# Substitution by substitution: a minibinder for a CUB domain

The target was the CUB domain of CUB and peptidase domain-containing protein 1 from Acropora millepora.

Target sequence: ITGKISRSPALKVATNCSSVLNNTLKSPGYPDSYPINMFCVYRVPIPCDTELVIHFNSFHLENHVFCWYDRLRITDGSNRVIGTYCGQQTGRSVLVNDTVAVLTFKTDRSLNSSGFHLSFSFF

Starting binder sequence: MEEIIVSLKDKNIDDDNEPVISFEEFSSLSDKDIKEILLVARFDIDKAKTKEEYWNEILDEVKKNGERKVEFKRDDNEYLLTFKLKQ

In silico complex, binder last:
Amino acid sequence: ITGKISRSPALKVATNCSSVLNNTLKSPGYPDSYPINMFCVYRVPIPCDTELVIHFNSFHLENHVFCWYDRLRITDGSNRVIGTYCGQQTGRSVLVNDTVAVLTFKTDRSLNSSGFHLSFSFF
Amino acid sequence: MEEIIVSLKDKNIDDDNEPVISFEEFSSLSDKDIKEILLVARFDIDKAKTKEEYWNEILDEVKKNGERKVEFKRDDNEYLLTFKLKQ
Repeated sequence: ITGKISRSPALKVATNCSSVLNNTLKSPGYPDSYPINMFCVYRVPIPCDTELVIHFNSFHLENHVFCWYDRLRITDGSNRVIGTYCGQQTGRSVLVNDTVAVLTFKTDRSLNSSGFHLSFSFF
Repeated sequence: MEEIIVSLKDKNIDDDNEPVISFEEFSSLSDKDIKEILLVARFDIDKAKTKEEYWNEILDEVKKNGERKVEFKRDDNEYLLTFKLKQ
């Protein structure tokens, strides 16, 4: 599982994406504030005949009604959007029923928040 | 009824955000959130208007011009905001 950094040569995107470790993903810098201008892509394969539940053990990103600035987006392998999350989402669980879940973490240069600590369970 | 796609593109990364809103969702937003959206999209907010009046201004603009497209900057991030009708 790897984080993907930048697709544009003109971007000032931090390259310090975290990684999935022990079925857990923490935002870069967690539990300290996440960095500005992040664009990280995390790919979580889902074993055959299982479903993934993503648990938001802690989650605090800059809030916006449309998650314009900071967000975690979860898609399946066909780029179907499962959900886009910002603000306070601690305690949420998200089901992904596909062969892979793709998590995309984007931040801009505004309010600092503690980020997220996710766990992945396969059933 | 009519729905609007609110597309926000950060010009420095290849990642879009395209929520779809109806009048019901728009009307459930706080006055503060509505005014922030309108200010960024460069609609006139100096006069007191109802949420329905604001919604109709957005619809009228989008129908008249096909879309409402605004560039804005937040700190070092450059964004392109587009309002368009959902087809």

Every structure and binding effect described here was computed, not measured.

## Candidate 1: Ile13Ala, Asp16Ser and Tyr79Arg

Following Ile13Ala, Asp16Ser and Tyr79Arg, the binder was predicted to bind far more weakly than the starting design, and it could not be placed reliably. Its Ile13 had rested against target Phe39 and Lys106, while Asp16 hydrogen-bonded to target Arg73 through its backbone. Tyr79, on the binder's fourth strand, had lain against target Tyr69 and hydrogen-bonded to Lys106 and Asp108. Arginine may have been unwelcome beside that lysine, though the substitutions' effects could not be separated.

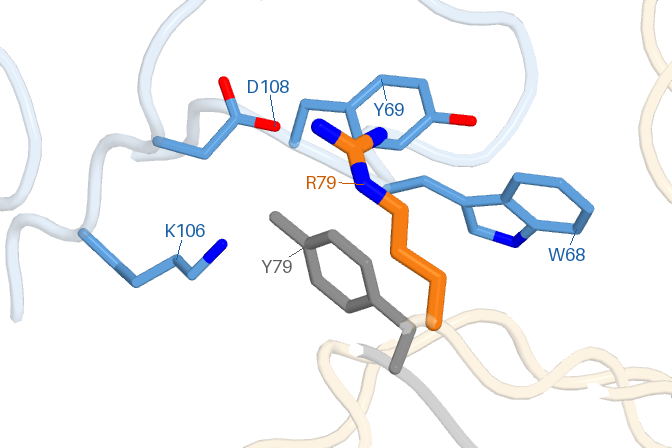
Tyr79Arg overlaid on the earlier pose, with the old side chain gray, the new one orange, and target Trp68, Tyr69, Lys106 and Asp108 blue. Dashes in these pictures mark polar contacts in a single prediction; the discussion ignores those that don't recur across predictions.

## Candidate 2: Val6Ile, Arg74Thr and Asn77Asp

The predicted outcome for Val6Ile, Arg74Thr and Asn77Asp, compared with the starting design, was a large loss. No dependable complex emerged. Binder Val6 had touched target Phe66, Arg74 had formed salt bridges with target Glu62 and Asp108, and Asn77 had sat against that same Asp108. Removing a positive charge and adding a negative one probably suited this acidic patch poorly.

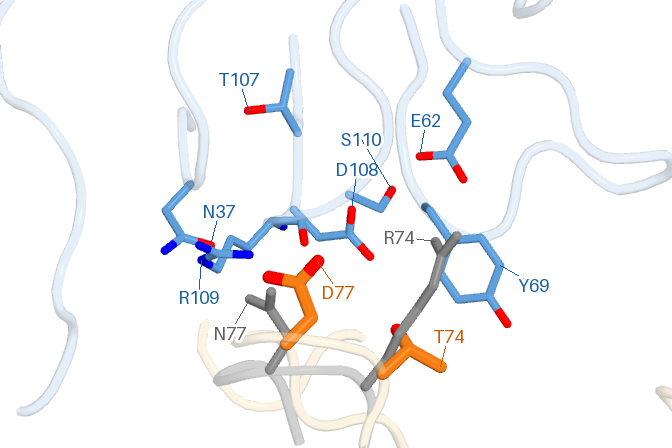
Arg74Thr and Asn77Asp overlaid on the earlier pose, near target Asn37, Glu62, Asp108 and Arg109.

## Candidate 3: Ile21Tyr

Next came Ile21Tyr, and predicted binding worsened sharply. The isoleucine, in a binder loop, had nestled against target Phe66. Tyrosine's larger ring may not have fitted there, although the model gave no trustworthy arrangement in which to check.

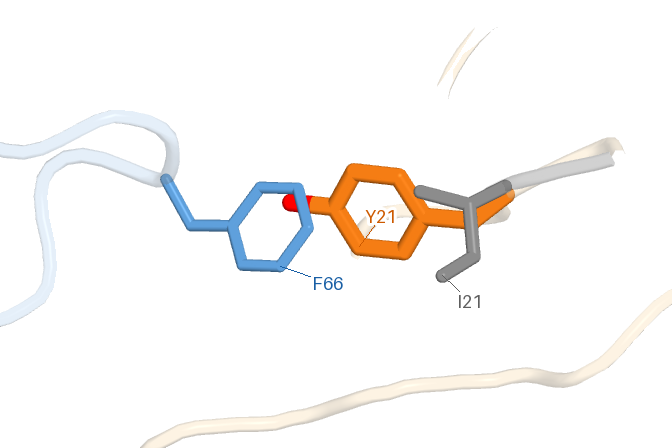
Ile21Tyr overlaid on the earlier pose, beside target Phe66.

## Candidate 4: Asp10Glu, Glu36Asp and Val40Leu

Consider Asp10Glu, Glu36Asp and Val40Leu. Computed affinity fell far below the starting design's, and the binder's position became uncertain. Its Asp10 had paired with target Lys106. On its second helix, Val40 had met target Trp68, while Glu36 only grazed target His64 and Tyr69. Each substitution preserved charge, suggesting that side-chain length or shape mattered somewhere among them.

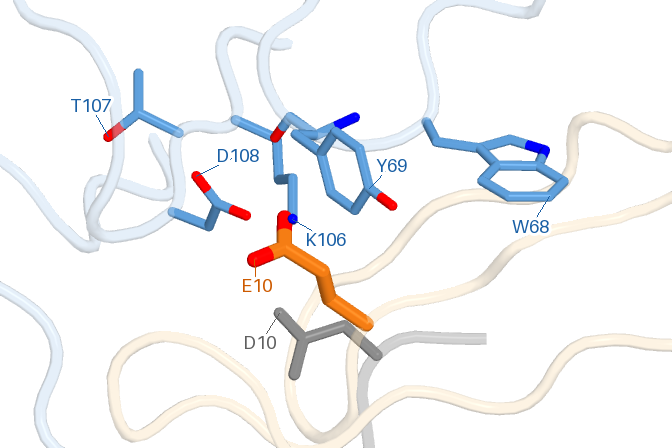
Asp10Glu overlaid on the earlier pose, near target Trp68, Tyr69 and Lys106.

## Candidate 5: Ile37Val

In this binder, Ile37Val reduced predicted binding. The second-helix isoleucine had touched target Phe66, and the smaller valine touched both Phe66 and Trp68. The contacts did not explain the loss.

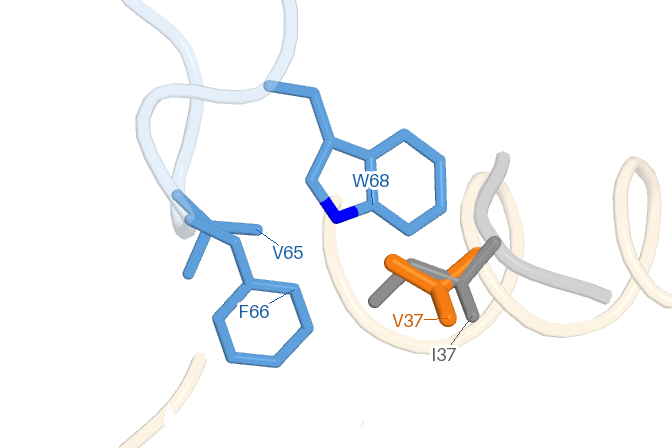
Ile37Val with target Val65, Phe66 and Trp68.

## Candidate 6: Asp33Leu

Following Asp33Leu, the binder was expected to bind far more weakly, and no convincing complex was found. The aspartate, on its second helix, had only brushed target Val65. Leucine would seem a natural neighbor for valine, so that contact left the result unexplained.

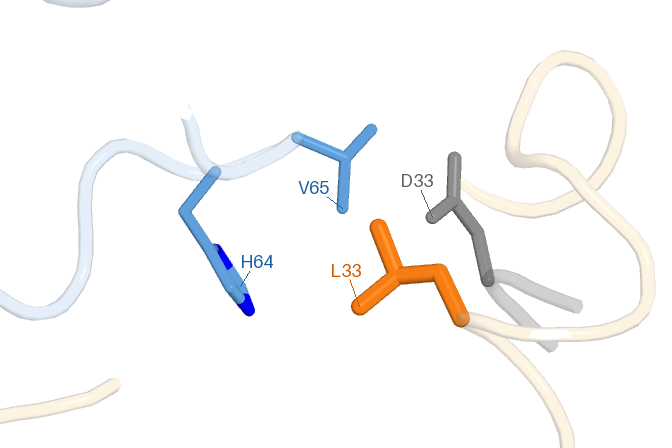
Asp33Leu overlaid on the earlier pose, beside target His64 and Val65.

## Candidate 7: Asp10Asn, Asn17Glu and Arg74Ala

For Asp10Asn, Asn17Glu and Arg74Ala, the computed outcome against the starting design was a heavy loss, with no reliable placement. Binder Asn17 had hydrogen-bonded to the target backbone at Phe66 and Cys67. The other substitutions removed the charges that paired with target Lys106, Glu62 and Asp108, a plausible contribution to the loss.

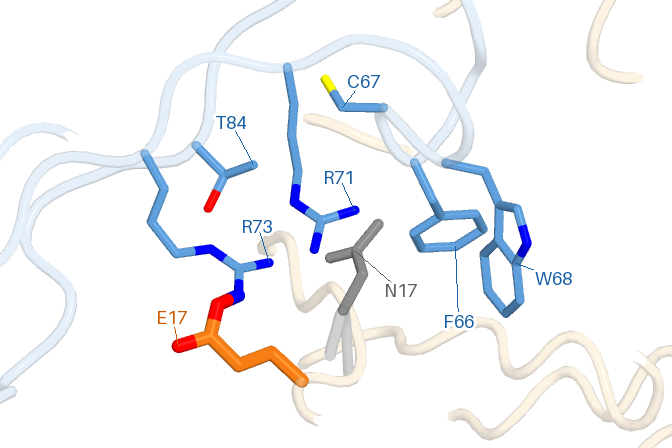
Asn17Glu with target Phe66, Cys67, Arg71 and Arg73.

## Candidate 8: Asn77Arg

The substitution here was Asn77Arg, and predicted binding roughly held. On the binder's fourth strand, arginine kept the hydrogen bond to target Asn37 and the contact with Asp108, while trading a bond to the backbone of Arg109 for one to that of Thr107. Repulsion from nearby target Lys106 may have offset any benefit. The starting design remained the best design so far.

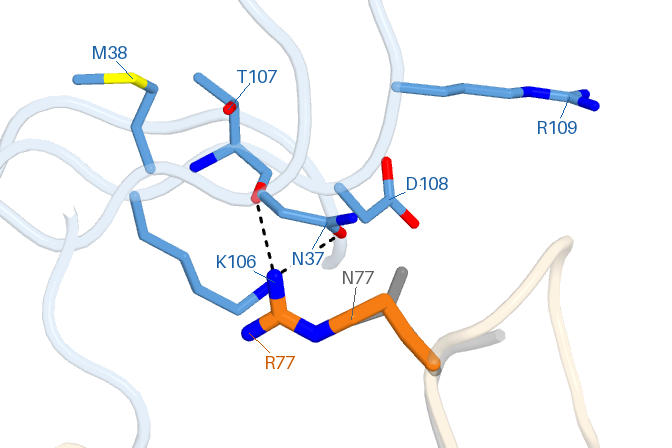
Asn77Arg with target Asn37, Lys106, Thr107, Asp108 and Arg109.

## Candidate 9: Asp15Tyr

Consider Asp15Tyr. Relative to the starting design, modelled affinity was greatly lowered. The aspartate, on the binder's second strand, had touched target Phe39 and formed salt bridges with Arg71 and Arg73. Tyrosine lay against all of these and Lys106, and even hydrogen-bonded to Arg71. Broader contact apparently could not replace a negative charge beside the arginines.

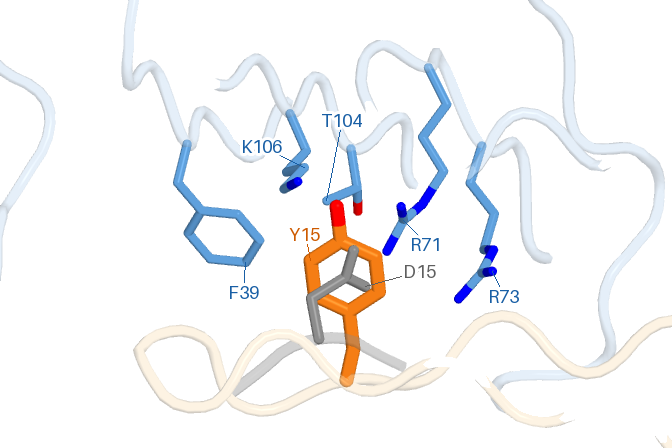
Asp15Tyr with target Phe39, Arg71, Arg73 and Lys106.

## Candidate 10: Asn17Val

In this binder, Asn17Val boosted predicted binding. The second-strand valine gave up asparagine's hydrogen bonds to the backbone of target Phe66 and Cys67 but stayed against Arg71. Elsewhere, binder Asn12 settled against target Lys12, and binder Arg74 against target Arg109. Valine favors strands and is cheaper to strip of water, which may have outweighed the lost bonds. This became the best design so far, carrying Val17 forward.

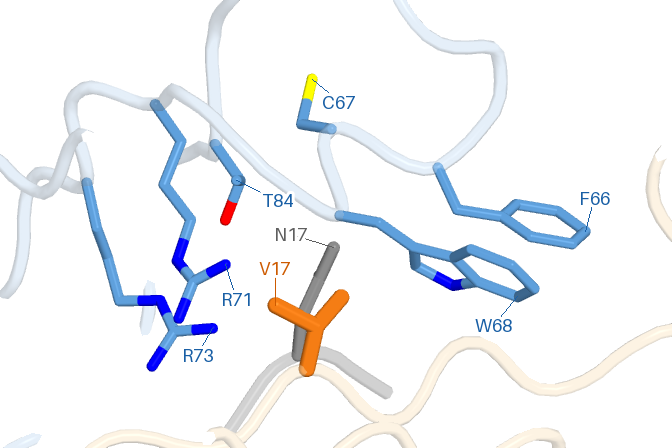
Asn17Val with target Phe66, Cys67, Trp68 and Arg71.

## Candidate 11: Asn12Asp, Ile13Leu and Arg74Leu

Following Asn12Asp, Ile13Leu and Arg74Leu, predicted binding was far weaker than for the Val17 design. In the binder's loop, Asp12 still touched target Lys12, though without the earlier backbone hydrogen bond, and Leu13 still met target Phe39 and Lys106. Leu74 stayed against target Tyr69 but lost the salt bridges to Glu62 and Asp108, perhaps the costliest change. Binder Phe72 and Tyr79 also lost their packing against that tyrosine.

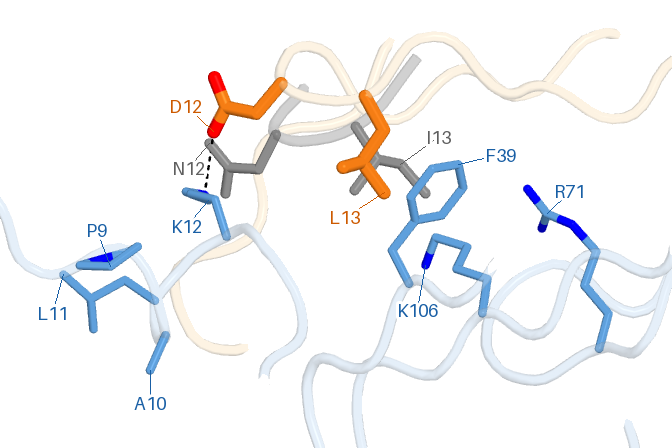
Ile13Leu and Asn12Asp with target Lys12, Phe39 and Lys106.

## Candidate 12: Val6Trp

The predicted outcome for Val6Trp, against the best design so far, was a loss. In that design, the first-strand valine had only skimmed target Phe66 and Trp68. Tryptophan made fuller contact with Phe66, and binder Ile37 reached target Trp68. These contacts did not account for the loss, though the bulky ring may have strained the binder's own packing.

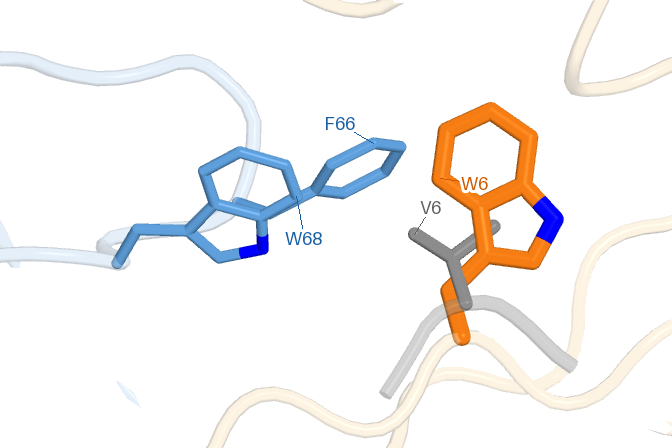
Val6Trp with target Phe66 and Trp68.

## Candidate 13: Phe72Ser

Then came Phe72Ser, and computed binding worsened. The phenylalanine on the binder's third strand had leaned on target Tyr69, whereas serine made no lasting contact. Binder Val6 and Leu8 picked up contacts with target Trp68 and Tyr69 respectively, but these apparently did not replace the missing ring.

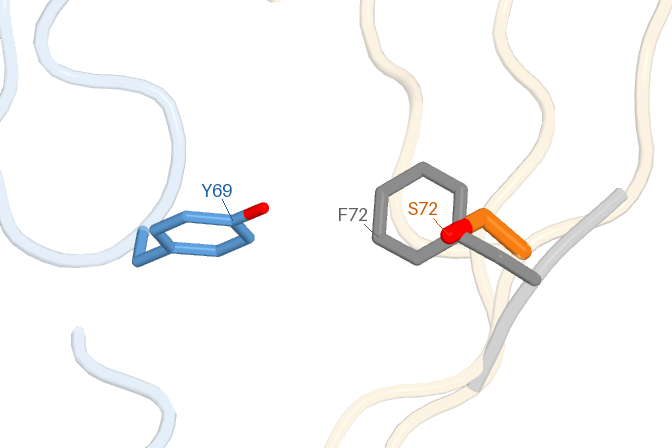
Phe72Ser with target Tyr69.

## Candidate 14: Val17Ala, Glu36Tyr and Tyr79Met

Take Val17Ala, Glu36Tyr and Tyr79Met. Predicted affinity dropped far below the best design so far, and the binder's placement was unresolved. Alanine shortened the side chain that had met target Arg71, and tyrosine added bulk near target His64. Methionine could not reproduce Tyr79's hydrogen bonds to target Lys106 and Asp108. Any of these could have contributed.

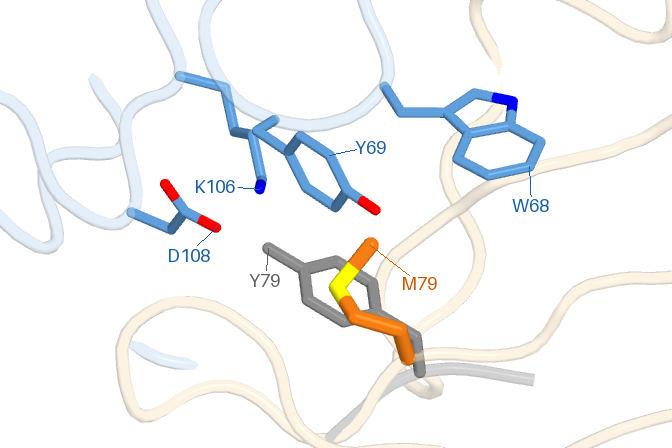
Tyr79Met overlaid on the earlier pose, near target Tyr69, Lys106 and Asp108.

## Candidate 15: Arg74Ala

On its own, Arg74Ala greatly reduced predicted binding. The salt bridges from the binder's third strand to target Glu62 and Asp108 vanished, and alanine scarcely reached Tyr69 or Asp108. Binder Asp75 also ended up near the like-charged target Asp108. This isolated the arginine's importance and suggested that its removal had also hurt candidates 2, 7 and 11.

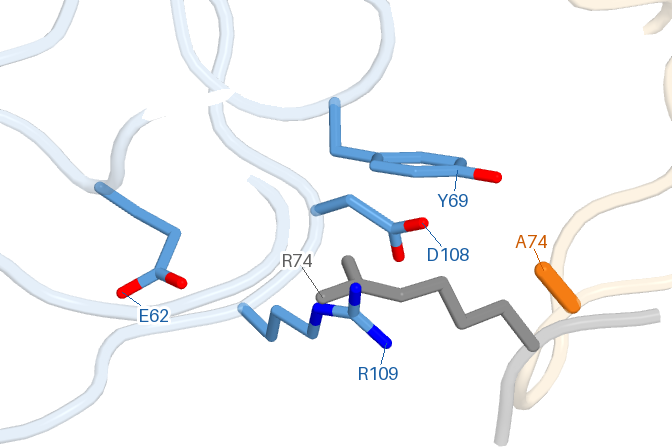
Arg74Ala with target Glu62, Tyr69, Asp108 and Arg109.

## Candidate 16: Asp14Glu, Asp16Ala and Asp33Leu

Following Asp14Glu, Asp16Ala and Asp33Leu, modelled binding was much weaker. Binder position 14 lost a faint contact with target Phe39, and binder Asn12 no longer rested against target Lys12. However, Ala16 kept the backbone hydrogen bond to target Arg73, and Leu33 touched target Val65 as aspartate had. These modest shifts explained little, although Asp33Leu had already fared badly alone.

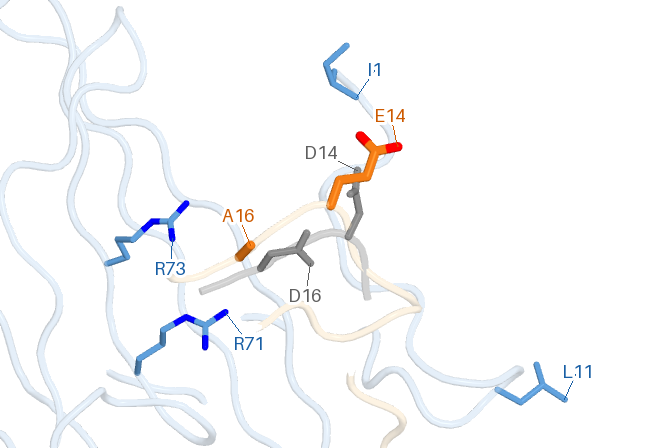
Asp16Ala and Asp14Glu with target Ile1, Leu11, Arg71 and Arg73.

## Candidate 17: Asp16Ser, Ile37Val and Leu39Ser

The computed outcome for Asp16Ser, Ile37Val and Leu39Ser, against the best design so far, was a gain. Binder Ser16 kept the backbone bond to target Arg73, and Val37 touched target Trp68 as well as Phe66. Position 39, on the binder's second helix, made no persistent target contact before or after. Binder Leu29 gained contact with target Val65 and binder Phe72 with target Trp68, while Asn12 lost its packing against target Lys12.

No single substitution could take the credit. Ile37Val alone had lowered the starting design's predicted binding, so either its effect depended on context or the others outweighed it. All three were carried forward.

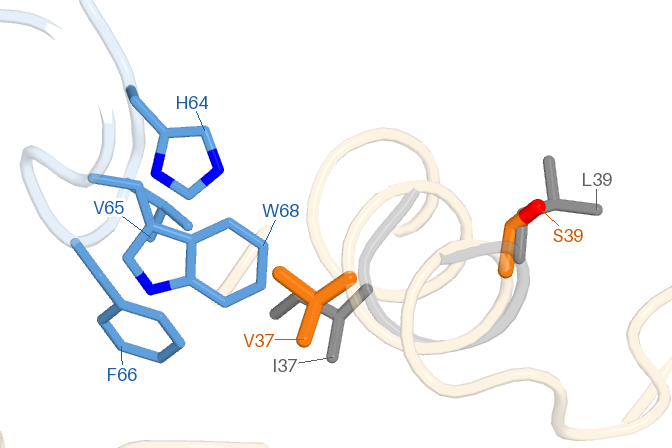
Ile37Val and Leu39Ser with target His64, Val65, Phe66 and Trp68.

## Candidate 18: Asp10Tyr, Asp75Pro and Asn77Asp

Here the substitutions were Asp10Tyr, Asp75Pro and Asn77Asp, and predicted binding worsened greatly. Binder Tyr10 hydrogen-bonded to the backbone of target Trp68 but gave up the salt bridge to Lys106. Pro75 lost the salt bridge to target Arg109, and Asp77 lost hold of target Asn37 and Asp108. Binder Arg74 also parted from target Glu62. Although binder Asp76 now paired with target Lys106, it sat near the like-charged Asp108. The loss probably reflected this broad disruption of the polar network.

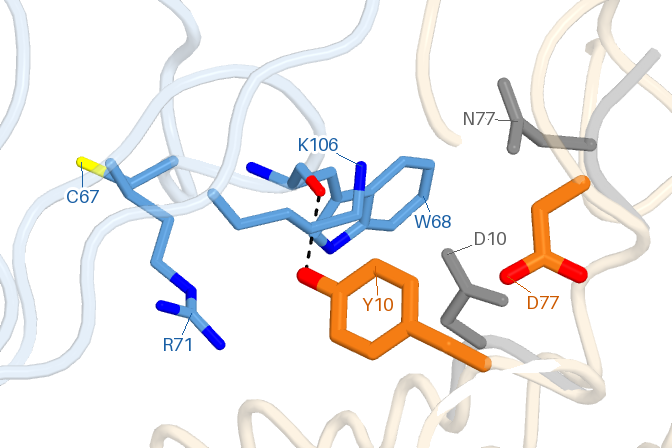
Asp10Tyr and Asn77Asp, with the old binder overlaid on the new pose, near target Cys67, Trp68, Arg71 and Lys106.

## What this target wants from a binder

Candidate 17 was the overall best. It carried Asp16Ser, Asn17Val, Ile37Val and Leu39Ser, and was predicted to bind far better than the start, with a confidently modelled interface.

Final binder sequence: MEEIIVSLKDKNIDDSVEPVISFEEFSSLSDKDIKEVLSVARFDIDKAKTKEEYWNEILDEVKKNGERKVEFKRDDNEYLLTFKLKQ

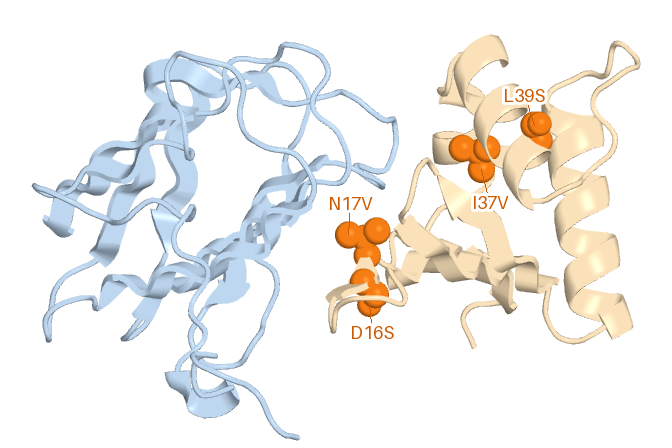
The final complex, with the target pale blue, the binder pale orange and side chains that differ from the start as orange spheres.

The predictions favored a nonpolar cradle for the target loop bearing Val65, Phe66, Trp68 and Tyr69. Binder Val6, Leu8, Pro19, Ile21, Leu29, Val37, Val40 and Leu81 supplied aliphatic surfaces, while Phe72 and Tyr79 supplied rings. Nearby, valine did better than asparagine at binder position 17, against target Arg71.

Around that cradle, they favored complementary charges. The clearest cases were binder Asp15 facing target Arg71 and Arg73, and binder Arg74 facing target Glu62 and Asp108. Binder Asp10 and Asp75 paired with target Lys106 and Arg109 respectively, and Tyr79 added hydrogen bonds, though none of these was varied alone. Binder position 77 accepted either asparagine or arginine as a partner for target Asn37, and position 16 bonded through its backbone.

The predictions argued against removing the charge at binder position 15 or 74, putting large rings at 6 or 21, shrinking Phe72 to serine, or replacing Asp33 with leucine. Extra contact alone did not reliably raise predicted affinity, and the favored designs combined well-sized nonpolar side chains with intact salt bridges.